The target is an ACT domain-containing protein from Bacillota.

Target sequence: MVQQLSVFLQNKPGKLAALTRALAEGGIDIRALSIADTTDFGILRLLVSDTAKAKAILDAGNYAAGITGVTVVAVPDVPGGLARVLTLLADGGVDIEYMYSLIGRGEDRAYMVFRVSDEARLLALLEQDGLSTIADAQLGIR

Starting nanobody, numbered sequentially along its chain: QVQLVESGGGLVQPGRSLRLSCAASGYTLLDGIAAWYRQAPGKQRELVASIFSEDITLYADSVKGRFTISRDNGKNTVYLQMNSLKPEDTAVYYCNVALKDYWGQGTQVTVSS

Backbone model:
């Protein structure tokens, strides 16, 4: 499991900008980011270069933030590569809670973050199909 | 098929406590964001509290320090502990999974002086 920061955000102008500035001032690099909004609040999901330090910065800023386990999958960066993975999960009965991509380049692989209903089944399906997961250290995350 | 079932509502005097429960089937609450909303007669539905992960919570200002959201992952159940209840807390309370549009049918809480 890779560590993801999850943060409740108020639906007010400038809140995301302020949060990212606080992380930048603390020397935190953002490796991946996803925002999901409801009418009443947003959920910011982050993979960062130093999870414990980022958590401390967010706590000091009075953000409601926590650490969640997610799975990072190396997907062939070709047409149909993501569709192959998504079809594998659907056929195997694995529901995706959410997914998003890493900020990345210069590779023939796309790194996709998954949160799923059944991680053990996800891992088994990936292994059966010869697909790899990626650890924190491989992403430069402490 | 996702089903959320609220329970624990009732009629109580001001200053008393109630504990609401929301049991889920067809969806694992640990994987998502569980929330409690309430709607008083003639008013819009409002967020009361939400929780994700084990202990990351958000509360409406009107209930901070009085209400506590929690969950039991082994029972796939979310709770709302409501202490120091006031007449303005009177509403139908709904369980919800955010971003999935899953809602329960609600449980009535009435705080009567």
């Amino acid at each position: 499991m890779v560590q993801q920061l999850s943060v409740f955000l108020q639906n007010k102008p400038g809140k995301l900008a302020a949060l990212t500035r606080a992380l930048a001032e603390g020397g935190i690099d953002i490796r991946a980011l996803s925002i999901a909004d409801t009418t009443d609040f947003g959920i910011l999901r982050l993979l960062v270069s130093d999870t414990a330090k980022a958590k401390a910065i967010l706590d000091a800023g009075n953000y409601a933030a926590g650490i969640t386990g997610v799975t990072v999958v190396a997907v062939p960066d070709v047409p149909g590569g993501l569709a192959r993975v998504l079809t594998l999960l659907a056929d195997g009965g694995v529901d995706i809670e959410y997914m998003y991509s890493l900020i990345g380049r210069g590779e023939d692989r796309a790194y996709m973050v998954f949160r799923v209903s059944d991680e053990a089944r996800l891992l088994a399906l990936l292994e059966q199909d010869g697909l790899s997961t990626i650890a924190d250290a491989q992403l430069g995350i402490r | 098929q996702v089903q959320l079932v609220e329970s624990g509502g009732g009629l109580v005097q001001p200053g008393r406590s109630l504990r609401l429960s929301c049991a889920a089937s067809g969806y694992t609450l640990l994987d998502g964001i569980a929330a409690w909303y309430r709607q008083a007669p003639g008013k819009q539905r409002e967020l009361v509290a939400s929780i994700f992960s084990e202990d990351i919570t958000l509360y409406a200002d009107s209930v901070k320090g009085r209400f506590t959201i929690s969950r039991d992952n082994g029972k796939n159940t979310v709770y709302l502990q409501m202490n120091s209840l006031k007449p303005e807390d009177t509403a139908v309370y709904y369980c919800n999974v955010a971003l999935k549009d899953y809602w329960g049918q609600g449980t009535q809480v009435t705080v009567s002086s």

All structures and binding effects described here are computed, not measured.

The first design makes two edits in the binder's CDR1, G to A at position 32 and I to D at position 33, and underperforms the starting nanobody in silico. Neither sequence docks convincingly, so there are no contacts to explain the difference. The starting sequence remains the incumbent.

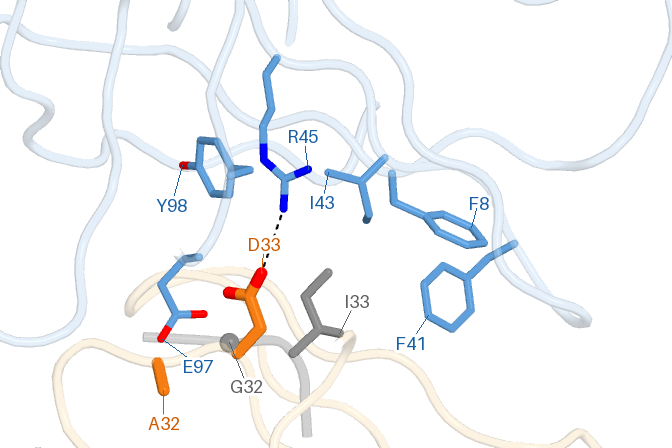
G to A at position 32 and I to D at position 33, with old side chains in gray, new ones in orange and target residues, including F41, I43 and E97, in blue. Each close-up shows one of several predicted models, with close polar atoms joined by dashes; the discussion ignores those that don't recur across predictions.

With A to L at position 34 in CDR1 and S to D at position 53 in CDR2, computed binding goes up. A defined docking position emerges, in which D53 hydrogen-bonds to the target's S6 and forms a salt bridge with its R45. L34 makes no consistent contact. The new charge pair is a plausible anchor, although L34 could help indirectly. This design becomes the incumbent.

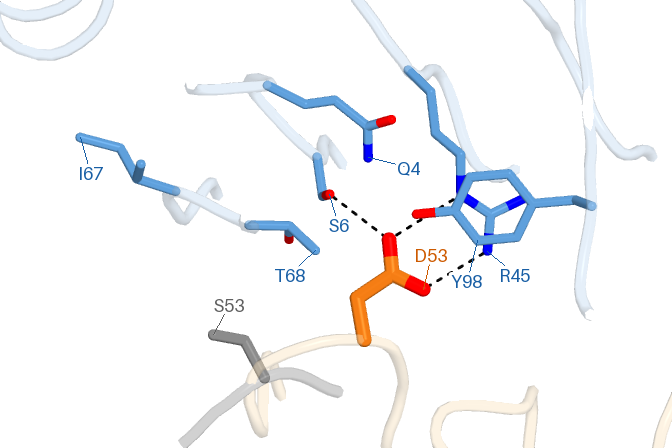
S to D at position 53, near target residues S6, R45 and T68.

Editing I to D at position 33 alone gives a design expected to be a weaker binder. In the incumbent, I33 rests against the target's F41 and I43; with aspartate, the model cannot place the nanobody reliably. Pressing a charge against these nonpolar side chains probably costs hydration without offering a partner in return. I33 stays.

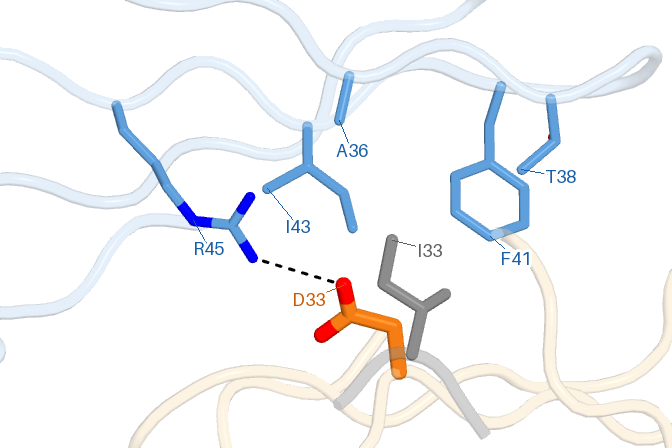
I to D at position 33, near target residues F41, I43 and R45.

Next comes S to Y at position 50 in CDR2, which underperforms in silico. The small serine sits against the target's F41, whereas the tyrosine design has no dependable docking position. The larger ring may be hard to accommodate, and the edit is dropped.

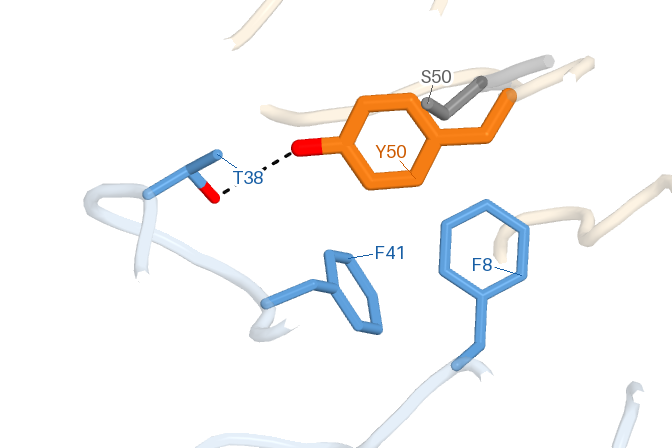
S to Y at position 50, with target residues F8, T38 and F41.

The combination of D to S at position 31 and I to L at position 56 lowers computed binding. D31 forms a salt bridge with the target's R115, and I56 lies against its S6, A64, A65 and G66. After the edits, the docking becomes uncertain. Serine removes a charge and leucine shifts a side-chain branch, and either could be responsible. Neither is kept.

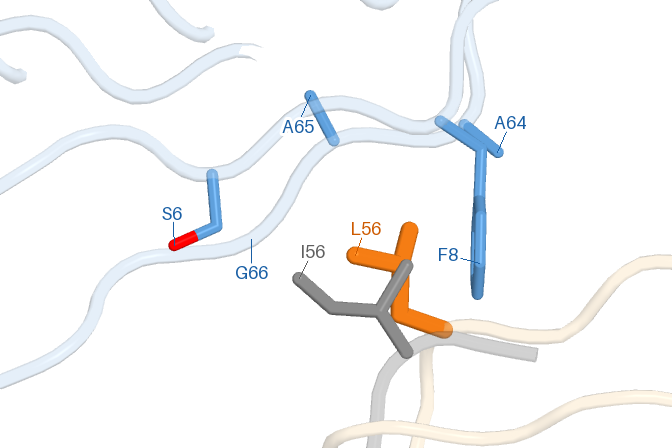
I to L at position 56, beside target residues S6, A64, A65 and G66.

A design with D to N at position 31 and K to R at position 100, in CDR3, outperforms the incumbent in silico. N31 trades the salt bridge to the target's R115 for hydrogen bonds to R115 and the V116 backbone, and also touches E97. A neutral amide both donates and accepts hydrogen bonds, which may suit this mix of charges. R100 forms a salt bridge with the target's E97, where K100 had no lasting contact. The credit cannot be divided, and both edits carry forward.

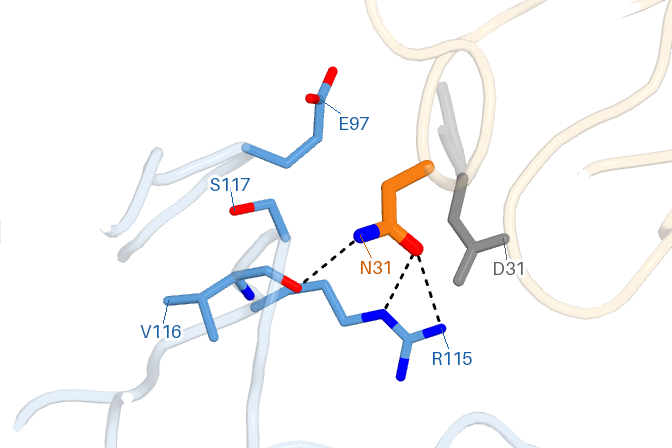
D to N at position 31, with target residues E97, R115, V116 and S117.

Computed binding rises with F to I at position 52 in CDR2. Isoleucine keeps phenylalanine's contacts with the target's F8 and I43 but gives up V7. Elsewhere, the binder's R100 gains a hydrogen bond to the target's I96 backbone, while its Y37, I56 and A98 lose contact with D40, S6 and T38, respectively. A smaller nonpolar side chain may let the nanobody settle differently, though the contacts alone do not explain the gain. This is the new incumbent.

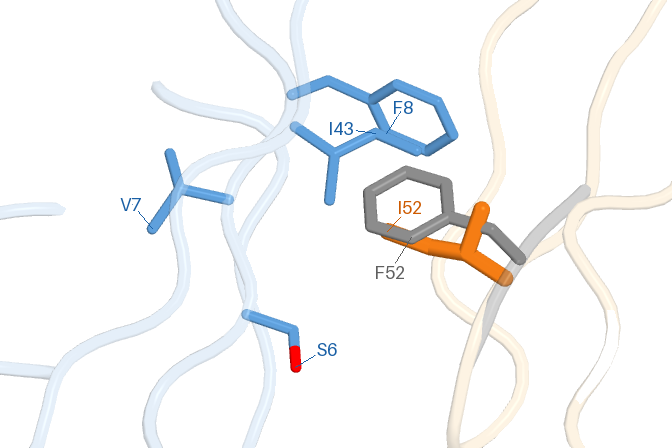
F to I at position 52, near target residues S6, V7, F8 and I43.

Pairing L to W at position 30 with D to T at position 53 yields a design expected to be a much weaker binder. No reliable complex is predicted. L30 has no regular contact to lose, but D53 bonds with the target's S6 and R45 and touches T68. Threonine cannot form the salt bridge to R45, a likely cost, and the bulky tryptophan may add its own. Both edits are discarded.

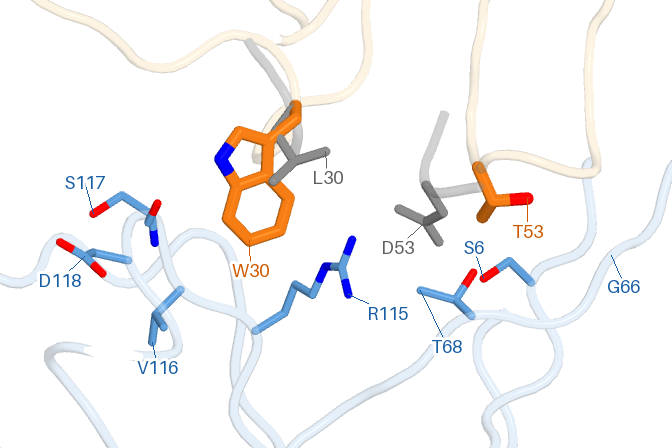
L to W at position 30 and D to T at position 53, overlaid on the earlier design's pose, near target residues S6, T68 and R115.

With N to I at position 31 and E to W at position 54, computed binding falls sharply. The incumbent's N31 hydrogen-bonds to the target's R115 and V116 backbone, while its E54 pairs with R115 and lies against I67 and T68. The variant has no clear placement, perhaps because two hydrophobic replacements leave R115 short of polar partners. The incumbent stands.

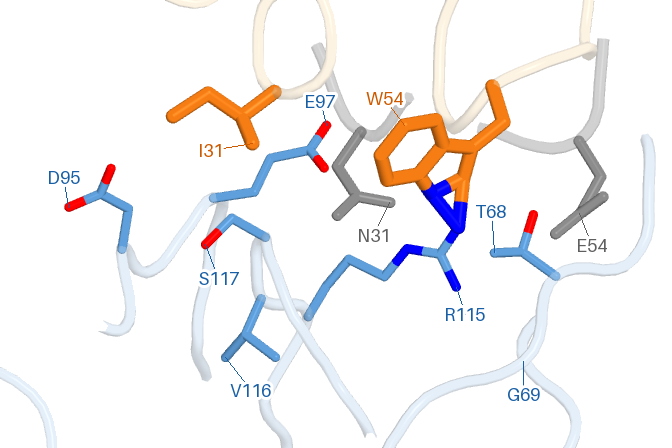
N to I at position 31 and E to W at position 54, with target residues T68, E97, R115 and V116.

The design carrying I to Y at position 56 and T to L at position 57 underperforms by a wide margin in silico. I56 fits against the target's F8 and its A64 to G66 stretch, while T57 only grazes F8 and A64. The edited nanobody finds no convincing fit. This surface may favor the shape of isoleucine, but position 56 is not tested alone. Neither edit survives.

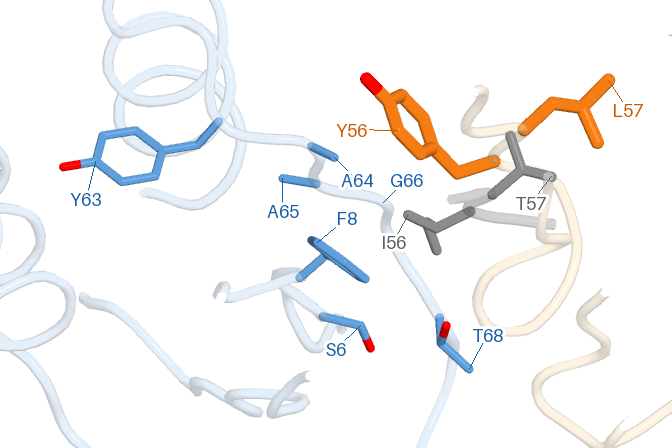
I to Y at position 56 and T to L at position 57, near target residues F8, A64, A65 and G66.

Together, E to L at position 54 and R to N at position 100 send computed binding far down. E54 pairs with the target's R115, and R100 reaches its acidic D95 and E97 and the I96 backbone. Neutral replacements cannot make these salt bridges, which may be why the docking becomes unreliable. Both charged residues stay.

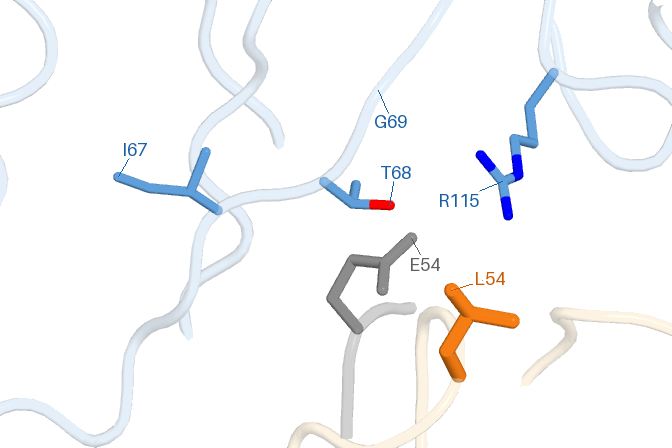
E to L at position 54, beside target residues I67, T68 and R115.

Applied to the current incumbent, S to Y at position 50 is expected to give a weaker binder. This time the complex is defined: tyrosine keeps serine's contacts with the target's F8 and F41 and adds a hydrogen bond to T38. However, the binder's I33 loses touch with F41. The ring may disturb neighboring packing, so an added hydrogen bond need not be a net gain. S50 is retained.

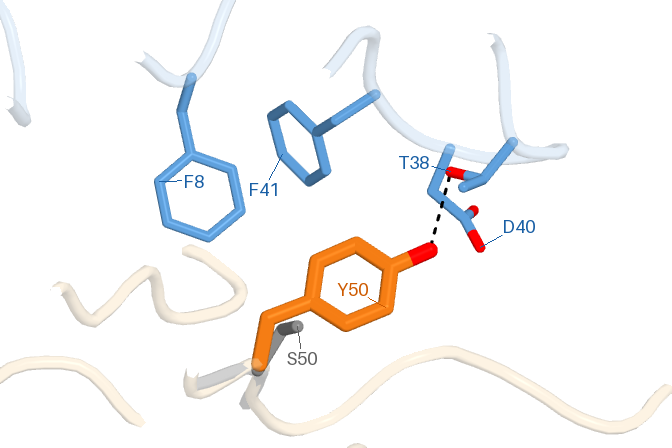
S to Y at position 50, among target residues F8, T38, D40 and F41.

On its own, G to A at position 32 outperforms the incumbent in silico. G32 only brushes the target's E97, and A32 has no persistent contact. Elsewhere, the binder's Y37 regains the target's D40, I52 shifts from I43 to S6, D53 moves its hydrogen bond from S6 to T68, and I33 loses F41. Alanine restricts the backbone more than glycine and may act by shaping CDR1. The edit is kept, and its earlier pairing with D33 may have masked a benefit.

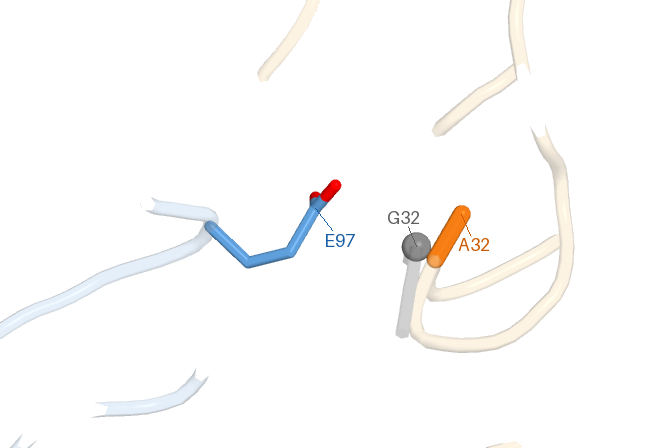
G to A at position 32, with target residue E97.

A design combining I to D at position 52 and I to S at position 56 is expected to bind far more weakly. Both isoleucines touch the target's F8, with I52 also meeting S6 and I56 meeting A65 and G66. The polar replacements leave the docking unresolved, plausibly because they strip nonpolar cover from F8. The incumbent is unchanged.

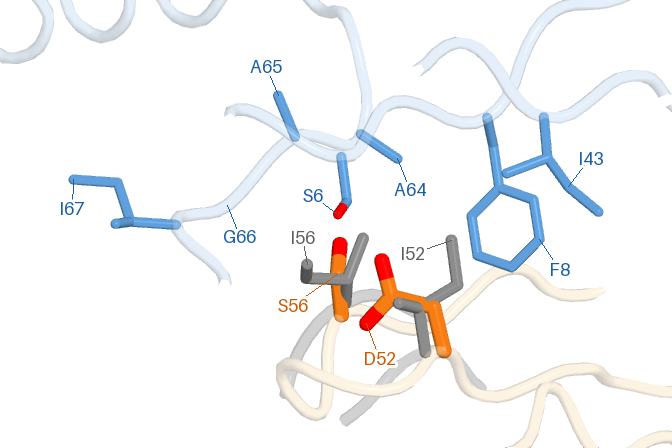
I to D at position 52 and I to S at position 56, overlaid on the earlier design's pose, near target residues S6, F8, A65 and G66.

Computed binding drops steeply with L to F at position 58 in CDR2 and L to Y at position 99 in CDR3. F58 keeps the target's F8 but exchanges F41 for Q10. Y99 keeps A36, T38 and I43, and adds D37 and a hydrogen bond to the A36 backbone. Meanwhile, the binder's I52 regains I43, but I33 loses it, and R100 loses its salt bridge to E97. The larger rings may shift the nanobody at the expense of more useful contacts. Both leucines stay.

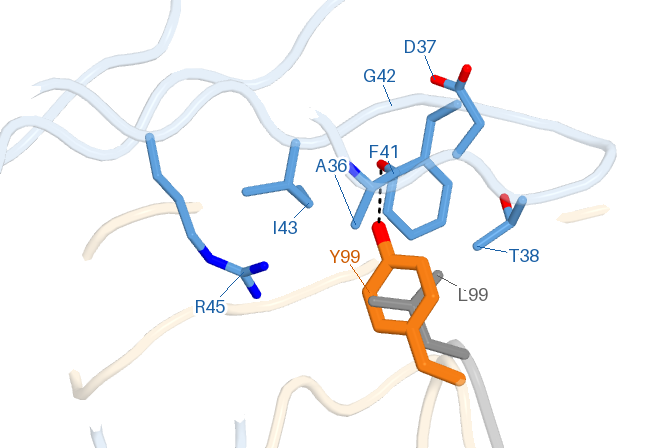
L to Y at position 99, near target residues A36, D37, T38 and I43.

The best design overall carries N31, A32, L34, I52, D53 and R100. It far outperforms the starting nanobody in silico, with moderate confidence in the modelled interface.

Final sequence: QVQLVESGGGLVQPGRSLRLSCAASGYTLLNAILAWYRQAPGKQRELVASIIDEDITLYADSVKGRFTISRDNGKNTVYLQMNSLKPEDTAVYYCNVALRDYWGQGTQVTVSS

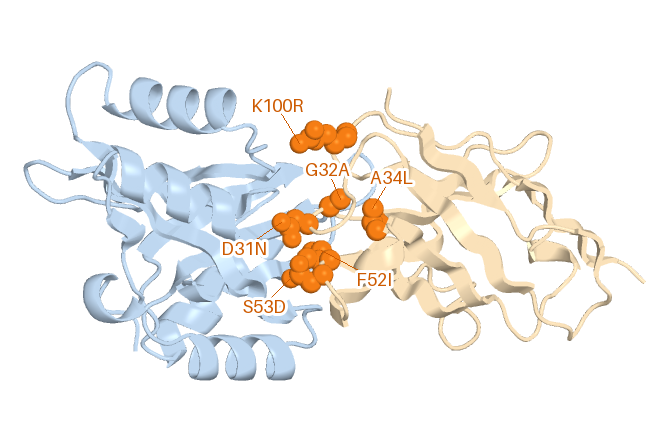
The final complex, with the target in pale blue, the binder in pale orange and side chains that differ from the start as orange spheres.

Against this target, the predictions favor aliphatic side chains on its nonpolar surface: the binder's I52, I56 and L58 around F8, its I33 and L99 against I43, and its L47 and L58 against F41. A small serine suits position 50, and alanine at position 32 appears to help indirectly.

The polar contacts call for complementary partners. The binder's R100 and Y27 engage the target's E97, N31 hydrogen-bonds to R115 and the V116 backbone, and framework residue Y37 bonds to D40. The acidic D53 bonds to T68 and, in the final model, pairs with R115 instead of R45.

The predictions disfavor aspartate at position 33 and tyrosine at position 50. Paired edits, whose individual effects are less certain, also argue against making positions 52 and 56 polar, putting aromatic rings at 56, 58 and 99, placing a hydrophobic residue at 31, or removing the charges at 53, 54 and 100.